User: What surface does this minibinder cover on its target, a DUF1311 domain-containing protein?

Target: MRAYILTIALALSTSSSFAVSTCDSMPTKNQRMDCWSNLIGDYQREAEEYAFAVQESKKVPANVKHAVEEKHQAISNDANARCRKDELGYPENTCYIQQIQMFKDFTYKQTSKFGVPDKRLN

Starting binder: MSELRRIIYELREINFYLEYSLKYPLRRALKDEGDEEGLEEVDSIIESLQEYVNRLIEEVERYLASQ

Modelled complex:
Amino acid sequence: MRAYILTIALALSTSSSFAVSTCDSMPTKNQRMDCWSNLIGDYQREAEEYAFAVQESKKVPANVKHAVEEKHQAISNDANARCRKDELGYPENTCYIQQIQMFKDFTYKQTSKFGVPDKRLN
Amino acid sequence: MSELRRIIYELREINFYLEYSLKYPLRRALKDEGDEEGLEEVDSIIESLQEYVNRLIEEVERYLASQ
């Protein structure tokens, strides 16, 4: 219980959500863009680790592995189709993070019954 | 084989870095300066790098599929 409290505090830090708020408070455009790029990069890396765990599983059926891989590769196109874009044509940052989270939710729903660890929160 | 699958995912990370950590900030800076030639050059160079990375991903995927 006490070890889980420390782990929950780190997960509940919601550093990603708090860091999102902090990114917009940065004083320059370049600092804000760098902050957002790093944060989205962290979410993208988490999604890749989840996809990799699915592919490495010996219990997940091949058709489910394929569906997860297709959904993973579709994140960028889905963001481009669904999100508002800035003047450079890039998806709005919080919307892009939402598309990544939708992939994690899909992956959980498709694979948890095969024993893949829940990686929606890292 | 999981090392080769890991390599594919790392190459996708490289493409993401090229887009969000290089191309996007460079294009913002050049647009703010009104440097249209610079915008075209950054797009050309970064997109060529991403194309080479994609070709490598495809070769590794083809090898894995043949196993």
């Amino acid at each position: 219980m006490r070890a889980y409290i420390l782990t929950i505090a780190l997960a509940l830090s919601t550093s990603s959500s708090f860091a999102v708020s902090t990114c917009d408070s940065m004083p320059t455009k370049n600092q804000r863009m760098d902050c957002w790029s790093n944060l989205i990069g962290d979410y993208q890396r988490e999604a890749e680790e989840y996809a990799f765990a699915v592919q490495e599983s010996k219990k997940v059926p091949a058709n489910v592995k394929h569906a997860v891989e297709e959904k993973h590769q579709a994140i960028s196109n889905d963001a481009n189709a669904r999100c508002r874009k800035d003047e450079l044509g890039y998806p709005e940052n919080t919307c892009y993070i939402q598309q990544i989270q939708m992939f994690k939710d899909f992956t959980y729903k498709q694979t948890s019954k095969f024993g893949v660890p829940d990686k929606r929160l890292n | 084989m999981s090392e080769l699958r890991r390599i594919i995912y790392e190459l996708r990370e490289i493409n993401f870095y090229l887009e969000y950590s290089l191309k996007y900030p460079l294009r913002r800076a050049l647009k703010d300066e009104g440097d249209e030639e610079g915008l075209e050059e950054v797009d050309s160079i970064i997109e060529s790098l991403q194309e080479y990375v994609n070709r490598l991903i495809e070769e590794v995927e083809r090898y894995l599929a043949s196993q």

Reply: The binder's first helix lies along the target's helical face, from F52 and E69 past R45 and I40 to M33, and reaches a loop carrying D86, E87, L88 and Y90. All structures and binding outcomes here come from a prediction model, not from measurement. Each trial mutates the parent, meaning the best binder so far, and is compared with it.

User: What happens with R5Y, E19K and K23R?

Reply: The calculation strongly disfavors them. In the parent, R5 forms a salt bridge with target E56, E19 hydrogen-bonds to target Y90, and K23 only grazes that ring. The mutant has no reliable placement, so the cause is unresolved.

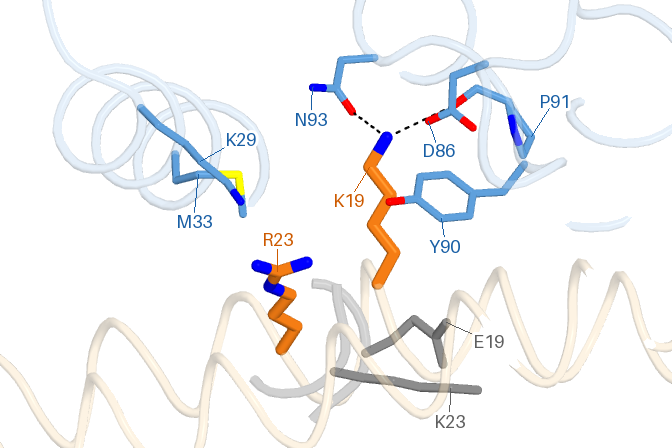
E19K and K23R near target Y90, with old side chains gray, new ones orange and target residues blue. Only one of the repeated predictions is pictured each time, with dashes for its possible hydrogen bonds; the discussion ignores those that don't recur across predictions.

User: And E13Q with F16D?

Reply: This pair is inferior by the score. Binder Q13 stays against target E48 but leaves R45. Binder F16 covers target I40, G41, Q44 and Y96, whereas D16 keeps only Q44 and puts negative charge near E48. Salt bridges to target E56 and R45 also disappear.

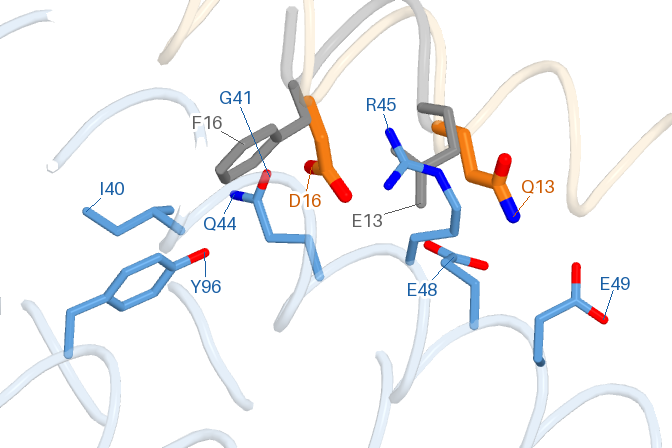
F16D and E13Q near target I40, Q44, R45 and E48.

User: How do R5E and F16V fare?

Reply: By the model, binding is much less likely. Binder position 5 turns negative where it paired with target E56, and position 16 loses its ring. Repulsion could contribute, but no trustworthy pose emerges to show it.

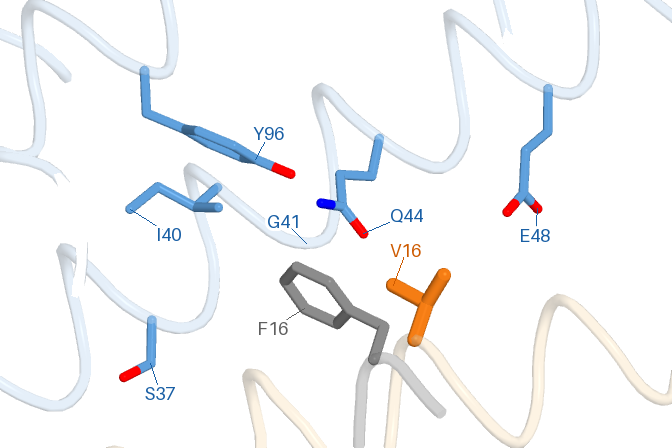
F16V beside target I40, Q44 and Y96.

User: What about E13K, Y24L and E61D?

Reply: The calculation disfavors them. Binder K13 gains a salt bridge to target E49, but binder E10 loses its own to R45. Binder Y24 touches target M33, L88 and Y90 and hydrogen-bonds to D86; leucine retains only Y90. Position 61, on the second helix, makes no lasting contact either way.

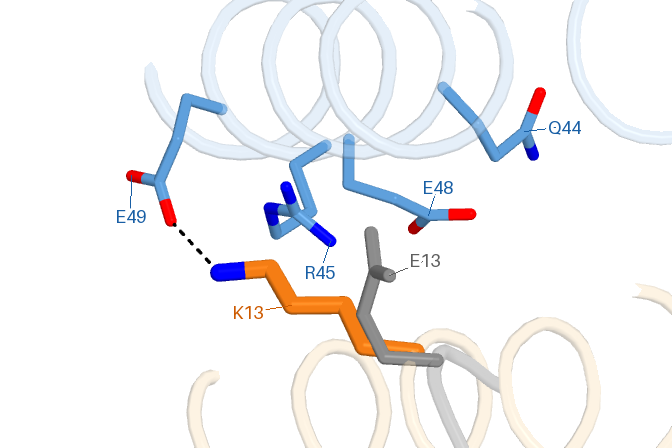
E13K among target R45, E48 and E49.

User: Suppose Y24L comes with Y9L and E10Q?

Reply: That design is far inferior by the score. Binder L9 keeps target F52 but loses tyrosine's contact with A51 and hydrogen bond to E69. Binder Q10 gives up target R45, and L24 again touches only Y90. The loss of three polar links may add up.

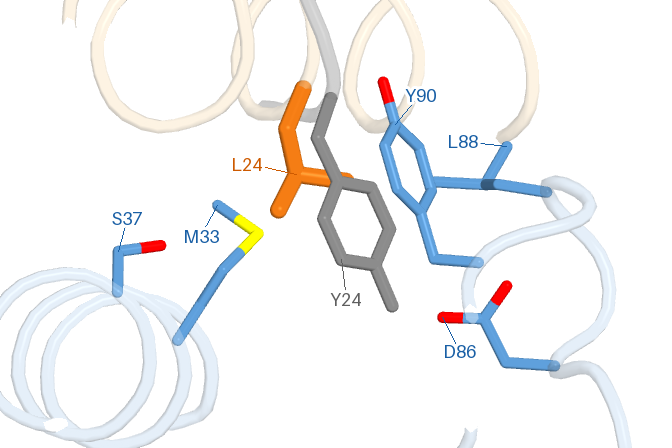
Y24L near target D86, L88 and Y90.

User: What do Y20M, R27V and R28H do?

Reply: They make binding less likely, by the model. Binder M20 keeps target S37 and Y90 but loses Y96. Valine at 27 cannot make arginine's hydrogen bond to the backbone of target L88. Binder H28 trades a salt bridge with target E87 for a hydrogen bond to D86, which binder Y24 lets go.

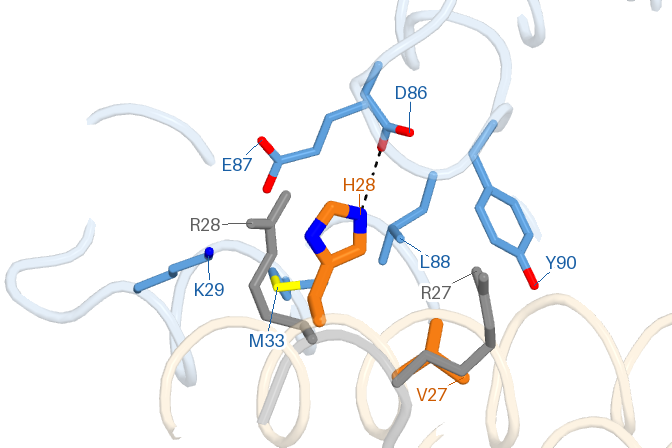
R28H and R27V by target D86, E87 and L88.

User: And two histidines, Y9H and E10H?

Reply: They are heavily disfavored by the calculation. Binder H9 hydrogen-bonds to target E48 and E49, abandoning A51, F52 and E69, while H10 loses the bridge to R45. The shorter ring at 9 may be unable to span tyrosine's site.

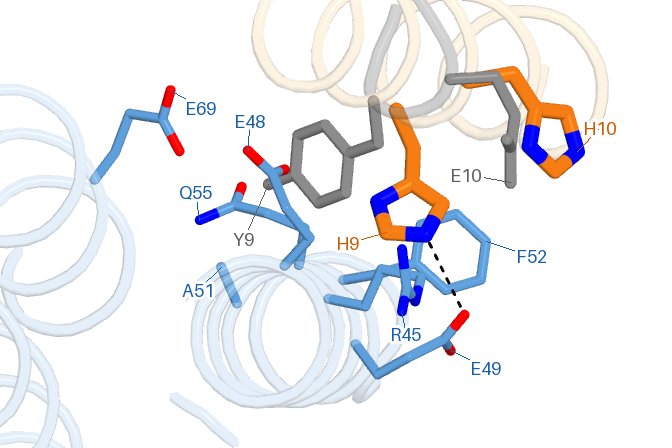
Y9H and E10H near target R45, E48, F52 and E69.

User: How about R6Y and F16Y?

Reply: By the score, the result is far inferior. Binder R6 loses the charge that pairs with target E49, and the ring at 16 gains a hydroxyl. The predicted placement is too uncertain to implicate either.

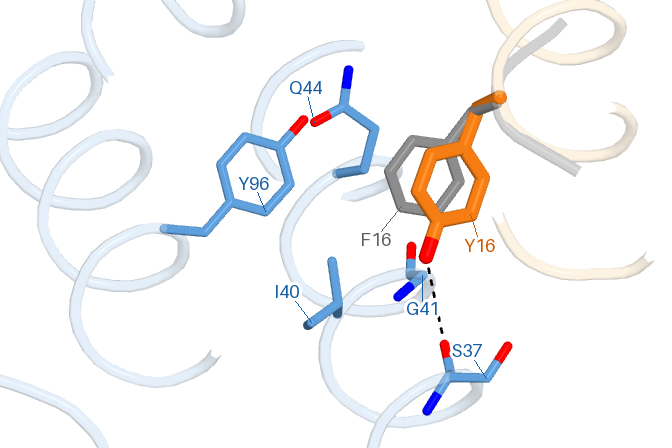
F16Y near target I40, G41 and Y96.

User: What comes of Y9L, E10R and Y24F?

Reply: The model finds binding far less likely. The binder loses the hydroxyls suited to target E69 and D86, and position 10 turns positive where it paired with R45. These are only possible causes, as no dependable pose results.

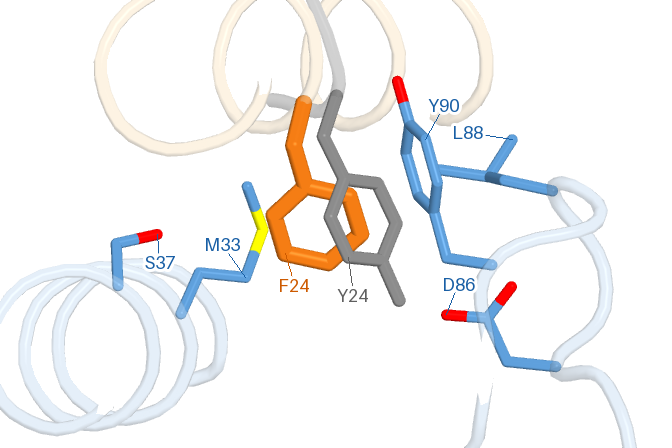
Y24F near target M33, D86 and Y90.

User: And R6N with E13R?

Reply: The pair is disfavored by the calculation. Binder N6 keeps target F52 but loses the bridge to E49. Binder R13 turns a like-charge approach to target E48 into a salt bridge, yet bridges to E56 and R45 vanish elsewhere, perhaps outweighing it.

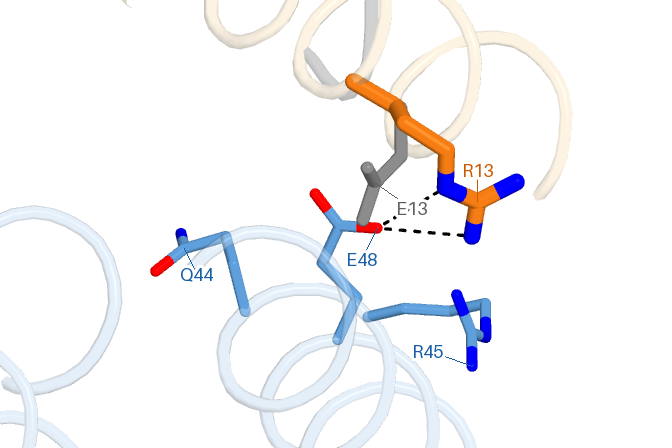
E13R beside target R45 and E48.

User: What about R27L, R28Q and A29L?

Reply: This design is superior by the score and becomes the parent. Binder L27 rests on target L88 without arginine's hydrogen bond. Binder Q28 keeps target K29, M33 and L88, shedding both the bridge to E87 and the like charge beside K29. Binder L29 brushes target N30, where alanine has no steady contact. Less repulsion and more nonpolar surface may help, though the mutations are not separated.

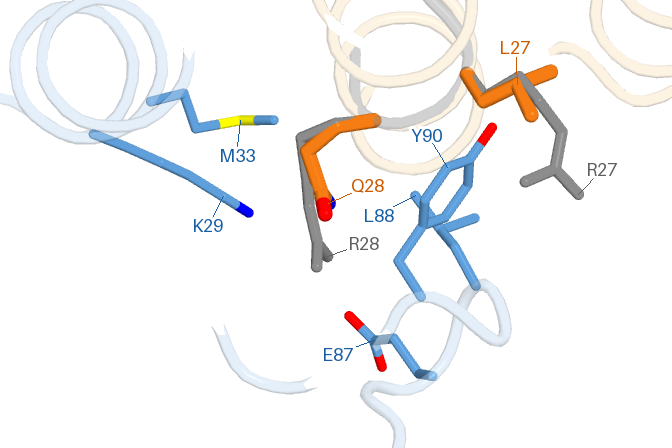
R28Q and R27L near target K29, M33 and L88, with the old binder overlaid on the new pose.

User: How do S21G, Y24K and K31Y fare?

Reply: The calculation favors them, and all three carry forward. Binder K24 gives up target M33 and L88 but keeps Y90, forms a salt bridge with D86 and hydrogen-bonds to N93. Lysine plausibly suits this spot by offering both a hydrocarbon stem and a charged tip. Binder Y31 keeps target E87 and L88, G21 skims S37 as serine does, and Q28 gains a hydrogen bond to E87.

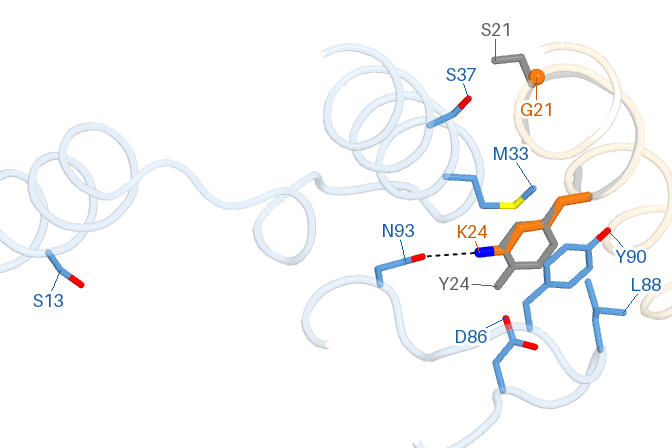
Y24K and S21G near target S37, D86, Y90 and N93.

User: What happens with F16L, G21H and Q28F?

Reply: Binding becomes less likely, by the model. Of the ring's four target contacts, binder L16 keeps only Q44. Binder H21 adds a hydrogen bond to the backbone of target S37, while F28 adds contact with D86 but cannot hydrogen-bond to E87.

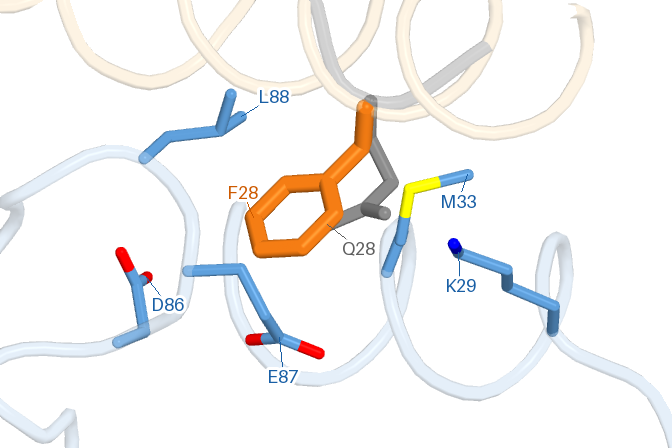
Q28F among target K29, M33, E87 and L88.

User: And Y9R, Q28R and Y31I?

Reply: They are strongly disfavored by the calculation, and the binder shifts. Its R9 bridges to target E49, leaving A51, F52 and E69, and binder R6 loses E49. Binder R28 restores both the bridge to target E87 and the like charge near K29, while I31 hardly reaches L88.

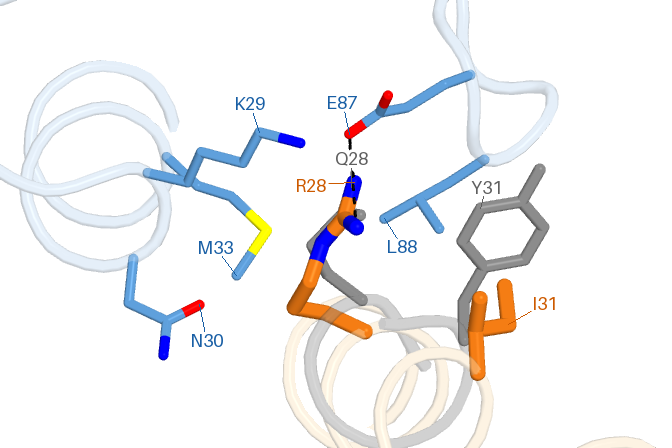
Q28R and Y31I near target K29, E87 and L88.

User: What about Y9H with L27M?

Reply: The score rates this inferior. Binder M27 touches target L88 just as leucine does. Binder H9 hydrogen-bonds to target E48 but loses A51, F52 and E69, and binder R5 leaves F52 and Q55. Position 9 seems the likelier cause.

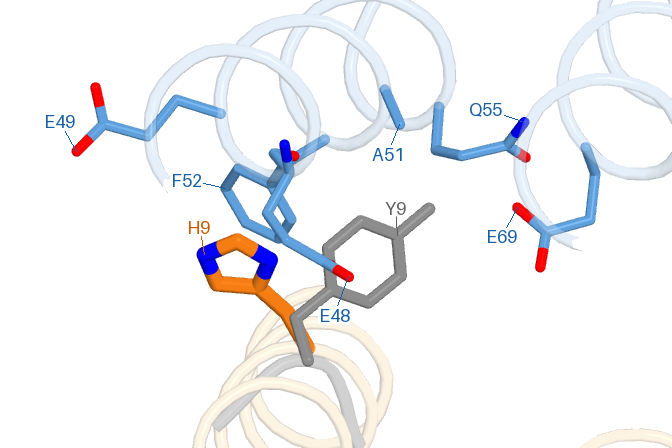
Y9H near target E48, F52 and E69.

User: How does F16D fare alongside Q50I?

Reply: By the model, binding is more likely, and this becomes the parent. The contacts do not explain why. Binder D16 again keeps only target Q44 and sits near the like charge of E48, although binder R12 now touches E48. Position 50, on the second helix, has no stable target contact before or after. F16D accompanies a loss earlier, with a different partner and parent, so context seems to matter.

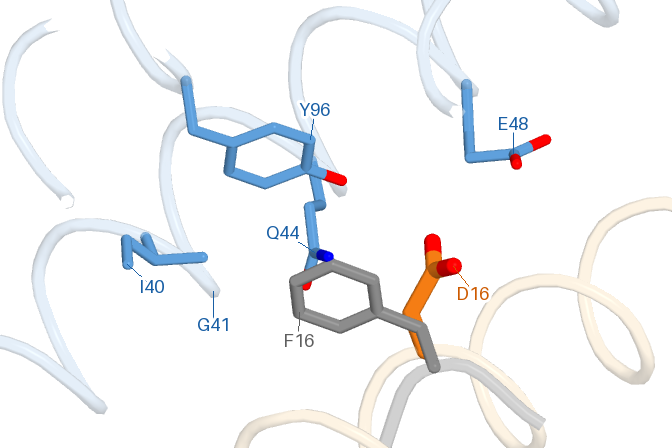
F16D near target I40, Q44, E48 and Y96.

User: And R5T, E13Q and Y52E?

Reply: The design is about level by the score, so the parent stays. Binder T5 keeps target F52 but loses Q55 and the bridge to E56. Binder Q13 sheds both a bridge to target R45 and a like charge near E49, which may offset each other. Binder position 52 stays clear of the interface.

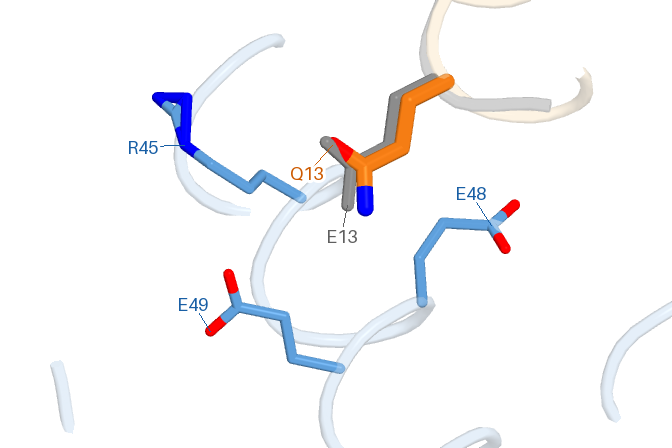
E13Q beside target R45, E48 and E49.

User: What do Y9R and K23F do?

Reply: The calculation disfavors them by a wide margin. Binder R9 keeps target F52 but exchanges E48, A51 and E69 for a bridge to E49, which binder R6 again loses, suggesting competition. Binder F23 loses lysine's faint contact with target Y90.

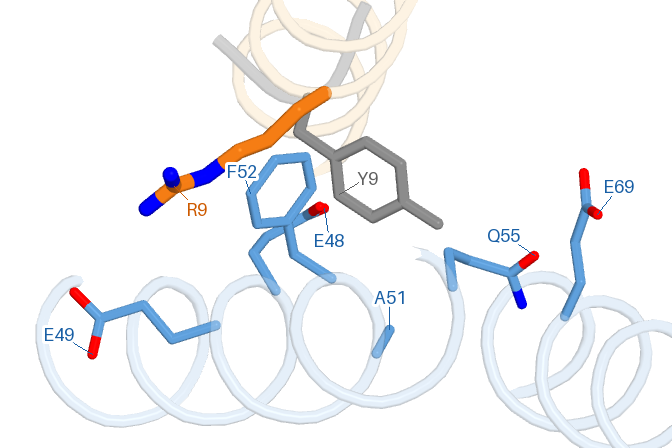
Y9R near target E49, F52 and E69.

User: What about E13L, K24E and Q28H?

Reply: They are inferior by the score. Binder L13 touches target Q44, R45 and E48, while binder E10 takes over the bridge to R45. Binder E24 replaces the bridge to target D86 with a like charge and loses N93, a plausible cost. Binder H28 hydrogen-bonds to target D86 instead of E87.

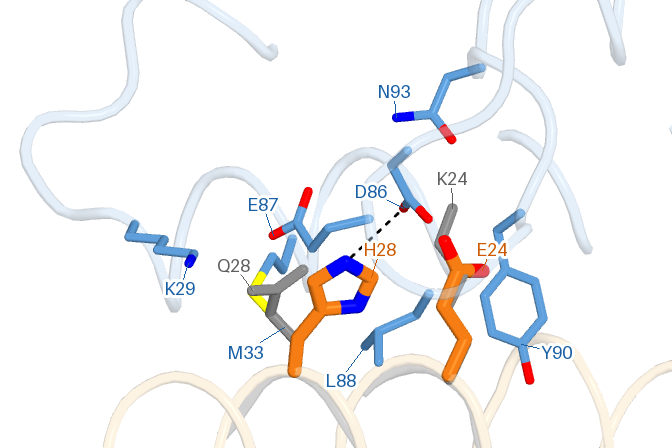
Q28H and K24E near target D86, E87 and N93.

User: Which design is best overall, and what does this target want?

Reply: The best carries F16D, S21G, Y24K, R27L, R28Q, A29L, K31Y and Q50I. It is far superior to the start by the score, with a confidently predicted interface.

Final binder: MSELRRIIYELREINDYLEYGLKKPLLQLLYDEGDEEGLEEVDSIIESLIEYVNRLIEEVERYLASQ

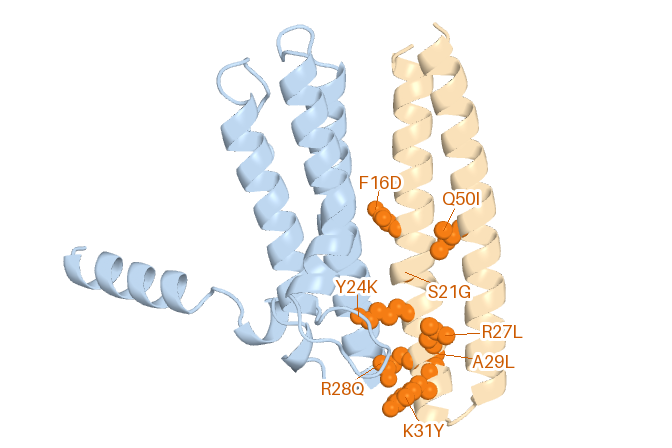
The whole final complex, with the target pale blue, the binder pale orange and mutated side chains as orange spheres.

The predictions favor tyrosine at binder position 9, lying on target A51 and F52 and hydrogen-bonding to E69. Every trial with leucine, histidine or arginine there fares worse, though always alongside other mutations. Binder R6 and R12 supply positive partners for target E49 and E69, and E13 a negative one for R45. The bridge from binder R5 to target E56 appears dispensable, and position 16 does not require a ring.

Further along, the favored design keeps binder E19 against target Y90, and Y20 against I40, Y90 and Y96. Position 24 appears to suit a hydrogen-bond donor for target D86, such as lysine, rather than leucine or glutamate. Uncharged L27, Q28, L29 and Y31 on the binder together cover target M33 and L88, with Q28 hydrogen-bonding to E87. The predictions suggest avoiding positive charge beside target K29, negative charge beside D86, and new salt bridges that come at the expense of established contacts.